# Fitting a nanobody to a BrnT toxin

This site on a BrnT family toxin from Gammaproteobacteria poses a mixed chemical problem. Greasy side chains sit beside acidic ones and exposed backbone, so a binder must cover the nonpolar surface while replacing the hydrogen bonds that polar groups would otherwise make with water.

The target sequence: MPISYDENKRLANIEKHGIDFIGSQVIFDNPMITQVDGRVYYGEERLQSYGILGNRVVFMVWTDREKPHIISIRPTDKQETAKFIKAIYG

The starting nanobody: QWQLVESGGGLVQAGGSLRLSCTASGFTGSLSTAGWYRQTAGNEREWVAFIIPTGRAEYADSVKGRFTISRDNAKNTVYLQMNSLKPEDTAVYYCAATPRGSYTLSWGQGTPVTVSS

A model of the two together, with the target as the first chain:
């Protein structure tokens, strides 16, 4: 599935979190738990999702355009990871 | 206390179709993420599909093009249309959903689906 992103935010996300938006589309091939955030990003409603990237649980902020538009991706901490795993796998 | 109630499971021949339904009974709020999972005896629960409040749906590779998830927010109901069923789709199917503002999944009781060859 194709995604979109801002290149400057991609580079910042690599620097801050060590995660590249390129290749992150696989998050959408795995279980996700998503909430709508009432905050607006460039006139669009933001979404907040816990999901899986490779072998790690991540927290992604994005907007649902024609293509999913990725704003940030960070690793989850131990508590967030445990809660997500428990929610999905029990 | 509210609960998720699945229906629509049963026995069907390979190549056939079933439509599963899941209703949040006794629930007065809004659901956020909803999805379907399935499990065979002795195996871990497998994710099948999810649908988010915007209507975006995503599917496991094993069911893409054959299964369609949809939702009716007015009824707090989630559907799974299963077409071109294969014996390997045989499982207990579980509905799961998250109330708005929560990241905890609530689970239904499961509805058995058997696909005979």
């Amino acid at each position: 599935m194709p995604i979109s992103y801002d290149e400057n935010k991609r580079l910042a996300n690599i620097e801050k979190h060590g995660i590249d938006f390129i290749g992150s589309q696989v998050i959408f091939d795995n279980p996700m738990i998503t909430q709508v955030d009432g905050r607006v990003y460039y006139g669009e409603e933001r979404l907040q999702s816990y999901g899986i990237l490779g072998n790690r649980v991540v927290f992604m902020v994005w907007t649902d355009r024609e293509k999913p538009h990725i704003i940030s991706i960070r690793p989850t901490d131990k508590q967030e990871t445990a809660k997500f795993i428990k929610a999905i796998y029990g | 206390q509210w609960q998720l109630v699945e229906s629509g499971g049963g026995l069907v021949q390979a190549g056939g179709s079933l439509r599963l339904s899941c209703t949040a009974s006794g629930f007065t709020g809004s659901l956020s993420t909803a999805g379907w999972y399935r499990q065979t005896a002795g195996n871990e629960r497998e994710w099948v599909a999810f649908i988010i409040p915007t209507g975006r749906a995503e599917y496991a590779d094993s069911v893409k093009g054959r299964f369609t998830i949809s939702r009716d927010n007015a009824k707090n109901t989630v559907y799974l249309q299963m077409n071109s069923l294969k014996p390997e789709d045989t499982a207990v199917y579980y509905c799961a959903a998250t109330p708005r503002g929560s990241y905890t999944l609530s689970w239904g009781q499961g509805t058995p689906v058997t696909v005979s060859s």

All structures and binding outcomes here are computed, not measured. Numbering runs sequentially along each chain, with no antibody scheme. Every mutation is in the nanobody, and each mutant is compared with the working design, the best so far.

## Around the target's helices and acidic residues

How does E58T, replacing a CDR2 glutamate that rests against target M1 and F28, compare with the start? It is predicted to bind more tightly and becomes the working design. Threonine only grazes target F28, while framework Y37 gains a hydrogen bond to the backbone of target I88. Removing negative charge near target D29 probably helps.

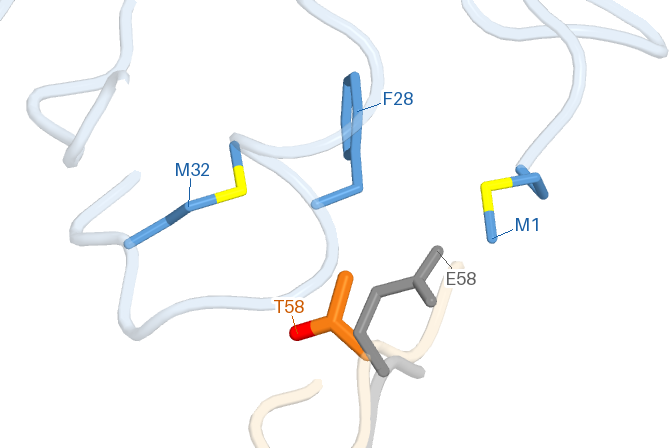
E58T near target M1, F28 and M32, with the old side chain gray, the new one orange and target residues blue. Throughout, dashed lines are the polar contacts of just the one model drawn; some don't hold up in repeat predictions, and the text doesn't count them.

Should L105V, shortening a CDR3 leucine that touches target A87, weaken binding? Yes, the prediction is worse. Valine still reaches A87 but may fill the space less well.

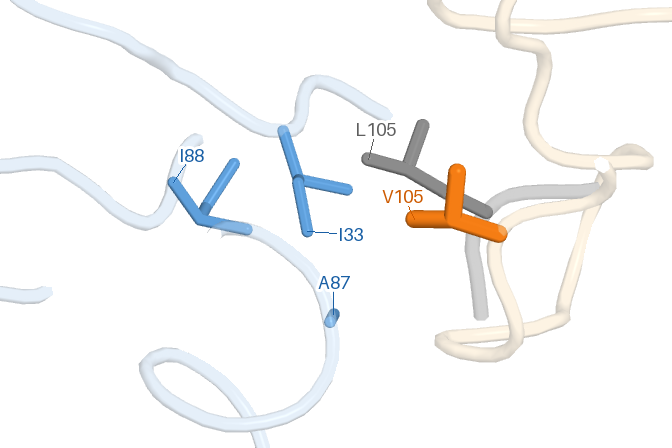
L105V beside target I33, A87 and I88.

In CDR2, R56 forms a salt bridge with target D64; in CDR3, Y103 lies against target I33, Q35 and Y50, and L105 against A87. What do R56N, Y103K and L105K do to the bound state? It is predicted to be greatly destabilised, and no reliable pose emerges. Losing the bridge and putting charges on nonpolar surface could both contribute.

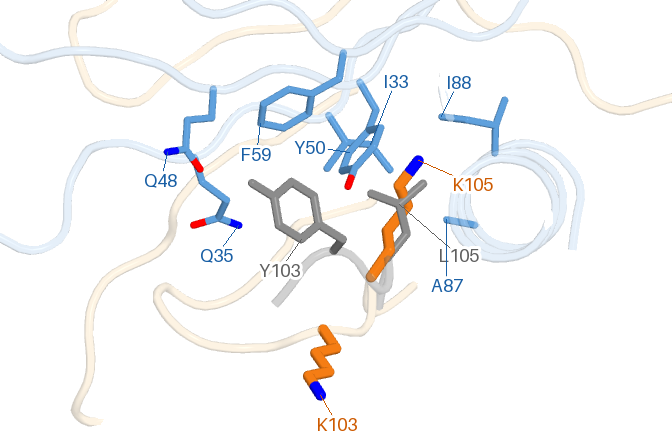
Y103K and L105K laid onto the earlier pose, near target I33, Y50 and A87.

How does F50Y fare, adding a hydroxyl to a CDR2 ring that contacts target P31 and I88? Modelled binding is weaker. Tyrosine keeps both contacts and adds target M32, so contacts alone do not explain the loss.

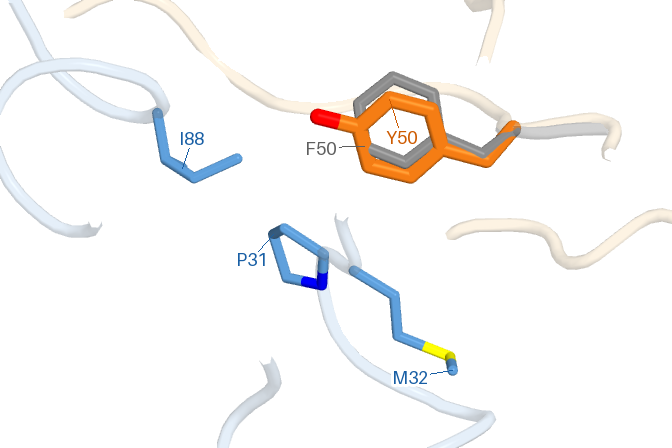
F50Y against target P31, M32 and I88.

Alongside that ring, binder I52 touches target T34 and W62, and binder T54 hydrogen-bonds to target D64. Should F50V, I52Y and T54S together bind worse? Yes, far worse by prediction. Serine keeps the bond, but valine loses steady contact and tyrosine holds only W62, suggesting a poorer nonpolar fit.

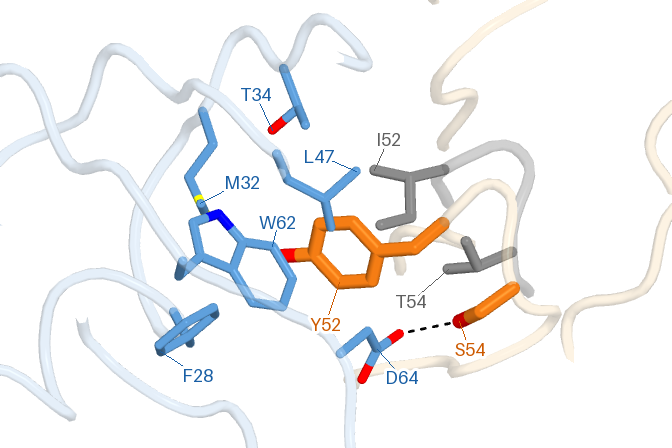
I52Y and T54S near target T34, W62 and D64.

## Along the target's exposed strand

In CDR1, S32 hydrogen-bonds to the backbone of target T34, while CDR3's P99 skims target Q35 and L105 meets A87. How do S32T, P99R and L105W affect the complex? It is predicted to be much less stable. The first two now bond to Q35 and tryptophan to A87's backbone, but these gains may not repay losing the T34 bond and binder R56's contact with target W62.

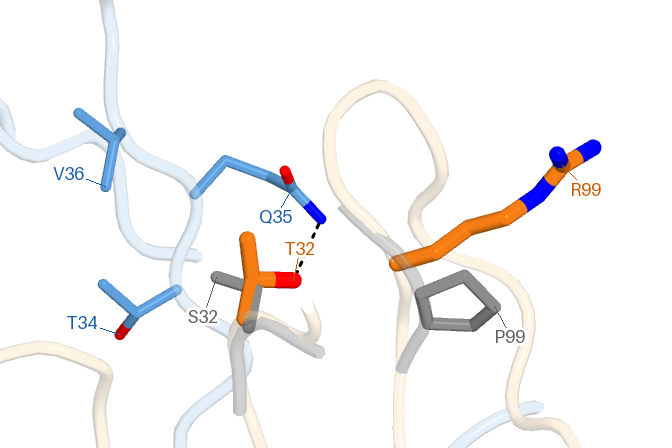
S32T and P99R along target T34, Q35 and V36.

Binder T33 touches target I33 and bonds to T34's backbone, while binder Y59 brushes target D29. How does a mutant with T33L, Y59R and, beside target A87, L105W compare? It is expected to bind far more weakly, with no dependable pose. Leucine may be too bulky so near the strand, though no single mutation can be blamed.

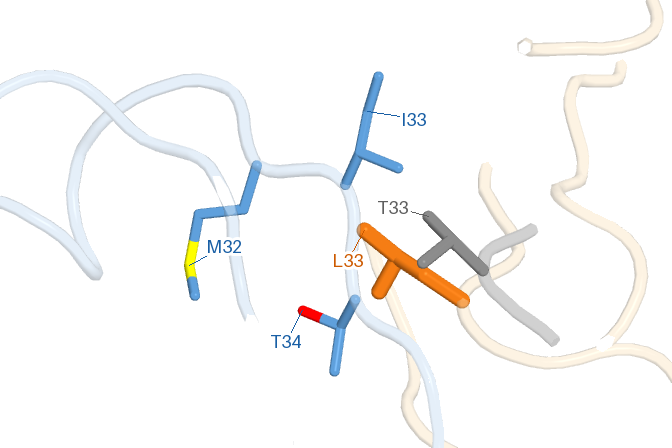
T33L beside target M32, I33 and T34.

CDR1's A34 has no steady target contact, whereas Y103 covers target I33, Q35 and Y50. Should A34M with Y103W bind worse? No, it is predicted to bind better, and both mutations are carried forward. Tryptophan additionally touches target T34, Q48 and F59, while methionine makes no lasting contact. The broader ring is the likelier cause, but an internal effect of methionine remains possible.

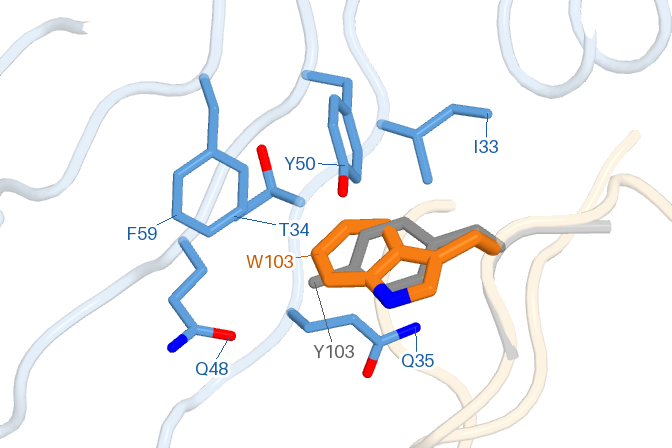
Y103W among target I33, Q35, Q48, Y50 and F59.

What happens to the bound state with T33R and L105Y, replacing residues that bond to target T34's backbone and touch target I88, respectively? It is strongly destabilised in the prediction, leaving no trustworthy pose. Both larger side chains may crowd the interface.

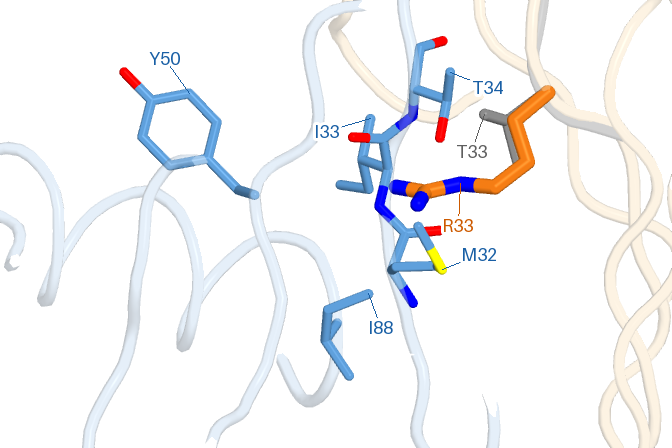
T33R laid onto the earlier pose, near target M32, I33 and T34.

Binder I52 sits against target T34 and W62, and CDR3's T98 against target I33. How does I52T with T98F compare? Predicted binding is weaker. Both positions keep their partners and phenylalanine adds target A87, but binder S32 and W103 lose contacts with T34, perhaps reflecting a disturbed fit along the strand.

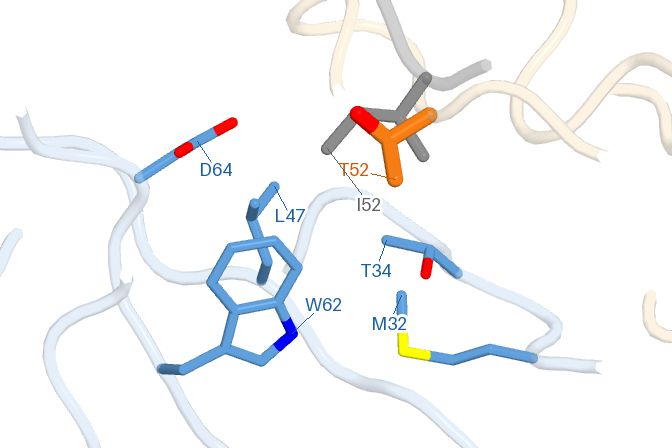
I52T near target T34, L47 and W62.

Binder S32 contacts target T34 and Q35, T58 touches target F28, and T98 touches target I33. Should S32D, T58R and T98N weaken binding? No, predicted binding improves, and all three join the working design. Each new side chain hydrogen-bonds to target backbone: aspartate at V36, arginine at F28 and asparagine at T34. Arginine also forms a salt bridge with target D29. These polar links plausibly help, though their shares are unresolved.

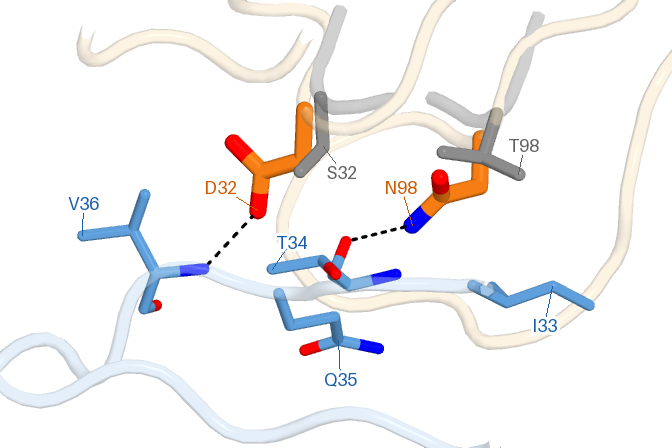
S32D and T98N along target I33, T34, Q35 and V36.

How do D32Y, N98D and W103L affect the complex, replacing two of those backbone partners and the ring against target Y50 and F59? The modelled complex is much less stable, and the pose shifts. Both backbone bonds vanish, and leucine lies toward target E80, K83 and F84. The loops seem to lose their alignment with the strand.

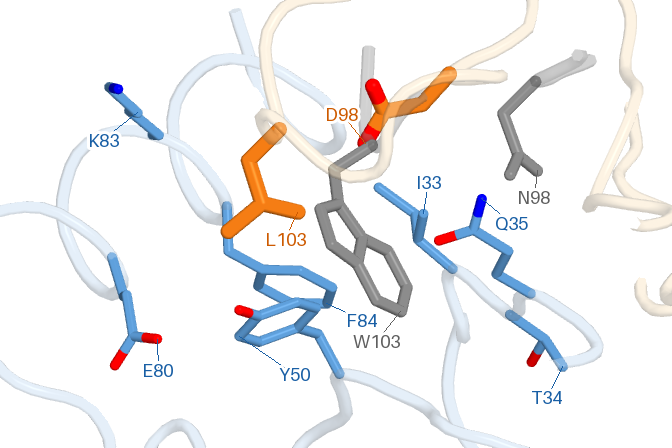
W103L and N98D with target I33, Y50, K83 and F84.

## Where CDR2 and CDR3 meet the target

Binder W103 spans the patch around target Y50, and L105 touches target I33 and A87. How does W103F with L105S bind? Far more weakly, according to the prediction. Phenylalanine retains most ring contacts; serine bonds to A87's backbone but loses I33. Reduced nonpolar coverage is a plausible cause.

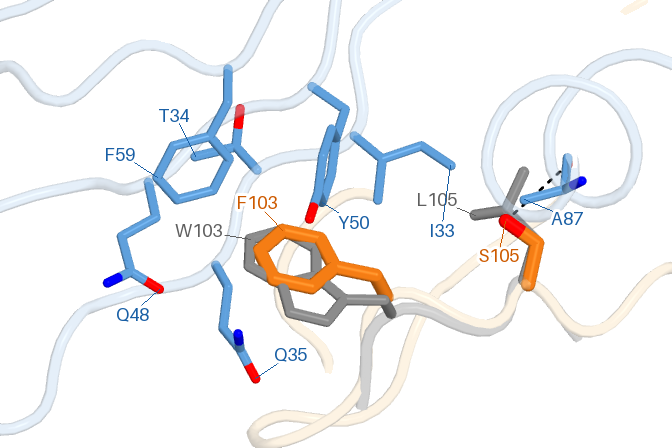
W103F and L105S near target I33, Y50, F59 and A87.

Should R58S bind worse, given that the arginine engages target M1, F28 and D29? Yes, computed binding falls. Serine merely brushes F28, with neither the salt bridge nor the backbone bond, which suggests that arginine's reach and charge matter in their own right.

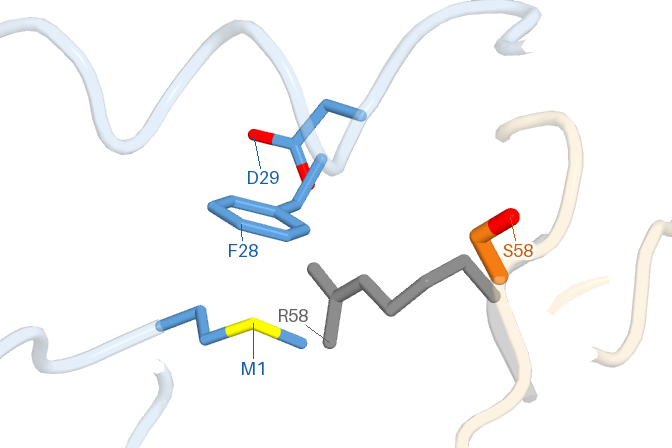
R58S beside target M1, F28 and D29.

Binder I52 meets target T34 and W62, CDR3's R100 meets target V36, and W103 covers the Y50 patch. What do I52L, R100Y and W103L do to the bound state? It is predicted to be sharply destabilised. The first two keep their partners, but L103 misses target Q48 and F59, and framework K64 loses its salt bridge to target D29. The missing ring may be part of the cost.

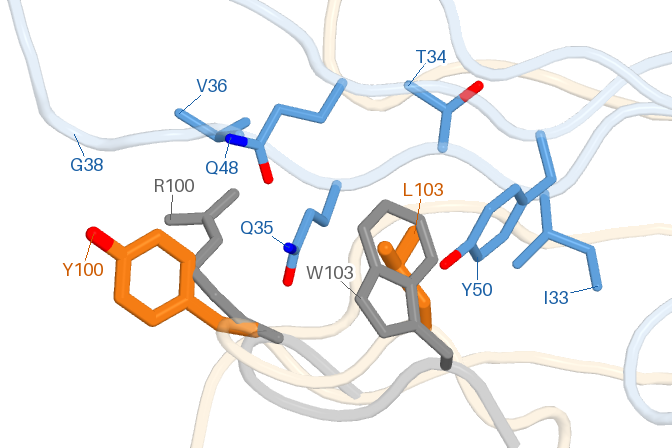
W103L and R100Y near target I33, V36, Q48 and Y50.

Binder R56 pairs with target D64, leans on W62 and P68, and bonds to the backbone of R65 and E66. How does R56K fare together with I52V, beside target W62, and R100L, beside target V36? Expected binding is far weaker, and the pose moves. Lysine contacts D64 without a salt bridge, valine moves to V36, and leucine loses steady contact. Lysine probably cannot reproduce arginine's network, although the other mutations may contribute.

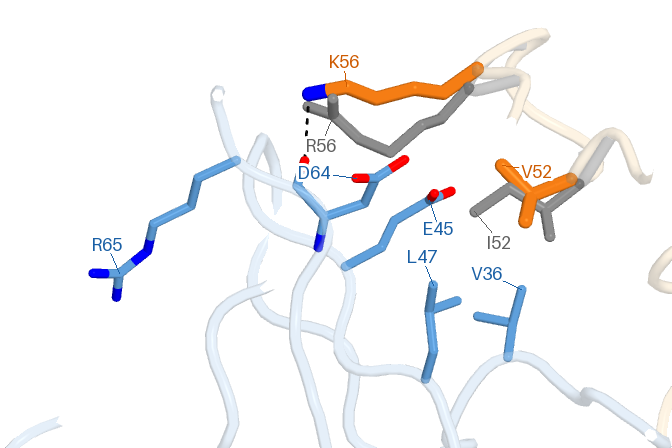
R56K and I52V near target V36, D64 and R65, with the old binder laid onto the new pose.

Should W103F alone, shrinking the ring against target Y50 and F59, bind worse? No, it is predicted to bind about the same, and the working design keeps tryptophan. Phenylalanine reaches the same target residues. This points to L105S as the main liability when the two were paired.

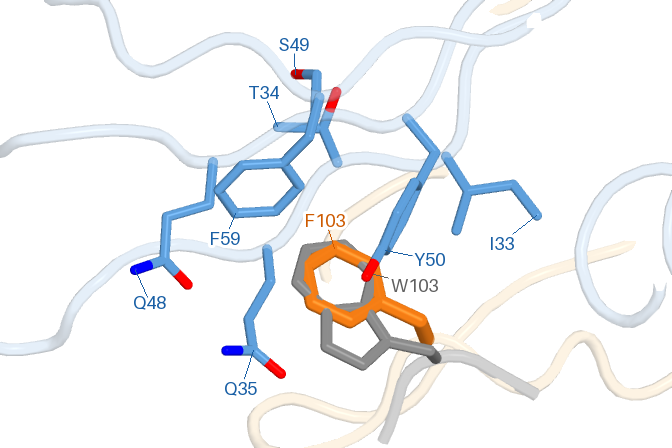
W103F among target I33, Q35, Q48, Y50 and F59.

Binder P53 touches target V36, R56 grips the region around target D64, and G101's backbone bonds to target Q35. How do P53E, R56G and G101Y affect the complex? Its predicted stability drops steeply. The new residues make little or no contact, the pose shifts, and framework W47 leaves target D29, N30 and P31. Several anchors seem to fail together.

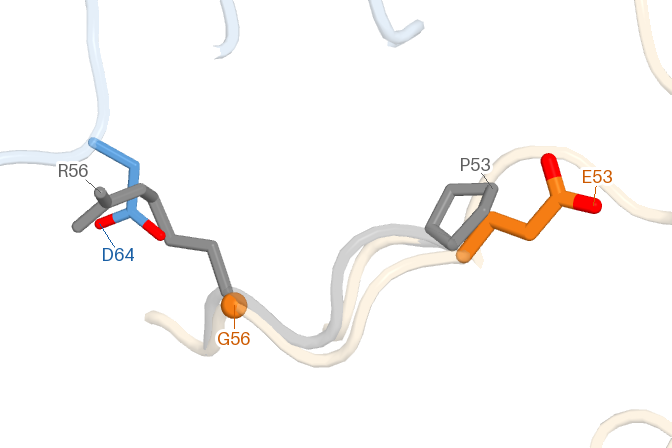
R56G and P53E with target D64, the old binder laid onto the new pose.

How does L105W alone compare, enlarging the leucine against target I33 and A87? It is modelled to bind more weakly. Tryptophan adds target I88, but binder N98 loses its backbone bond to target T34, and binder D32 and R56 lose some packing. The bulk may nudge other contacts out of place.

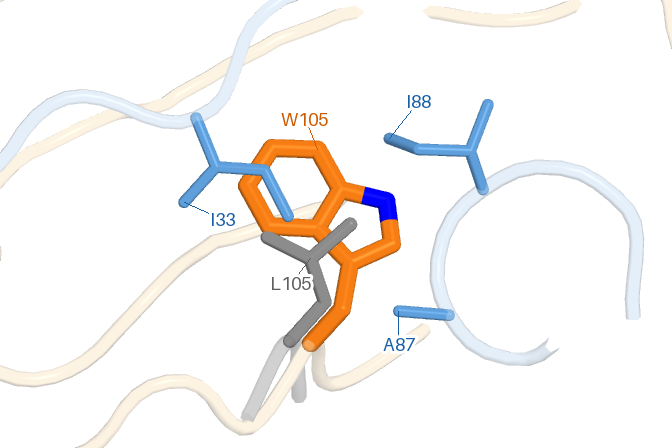
L105W beside target I33, A87 and I88.

## The interface as a whole

The best design carries S32D, A34M, E58R, T98N and Y103W. It is predicted to bind far better than the start, with a confidently modelled interface.

Its sequence: QWQLVESGGGLVQAGGSLRLSCTASGFTGSLDTMGWYRQTAGNEREWVAFIIPTGRARYADSVKGRFTISRDNAKNTVYLQMNSLKPEDTAVYYCAANPRGSWTLSWGQGTPVTVSS

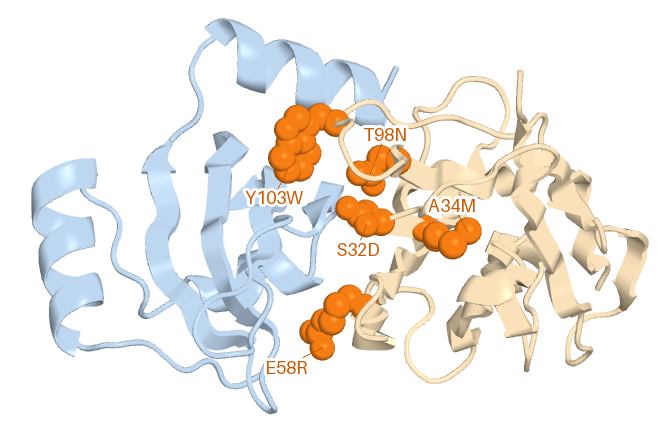
The final complex, with the target pale blue, the binder pale orange and side chains that differ from the start as orange spheres.

The predictions favor compact polar side chains at binder positions 32, 33 and 98, bonding to the target's backbone at T34 and V36. They favor arginine at 56 and 58, facing target D64 and D29, and an aromatic ring at 103, where tryptophan and phenylalanine do about equally well. Nonpolar packing is best served by the binder's original F50, I52 and L105. The evidence is most direct at 50, 58, 103 and 105, since the other positions change only in combinations.

The same predictions argue against an acid at 58, a ring hydroxyl at 50, and shrinking or enlarging leucine at 105. More tentatively, they discourage bulk at 33 and any replacement of R56. An added contact appears useful only when the rest of the interface can accommodate it.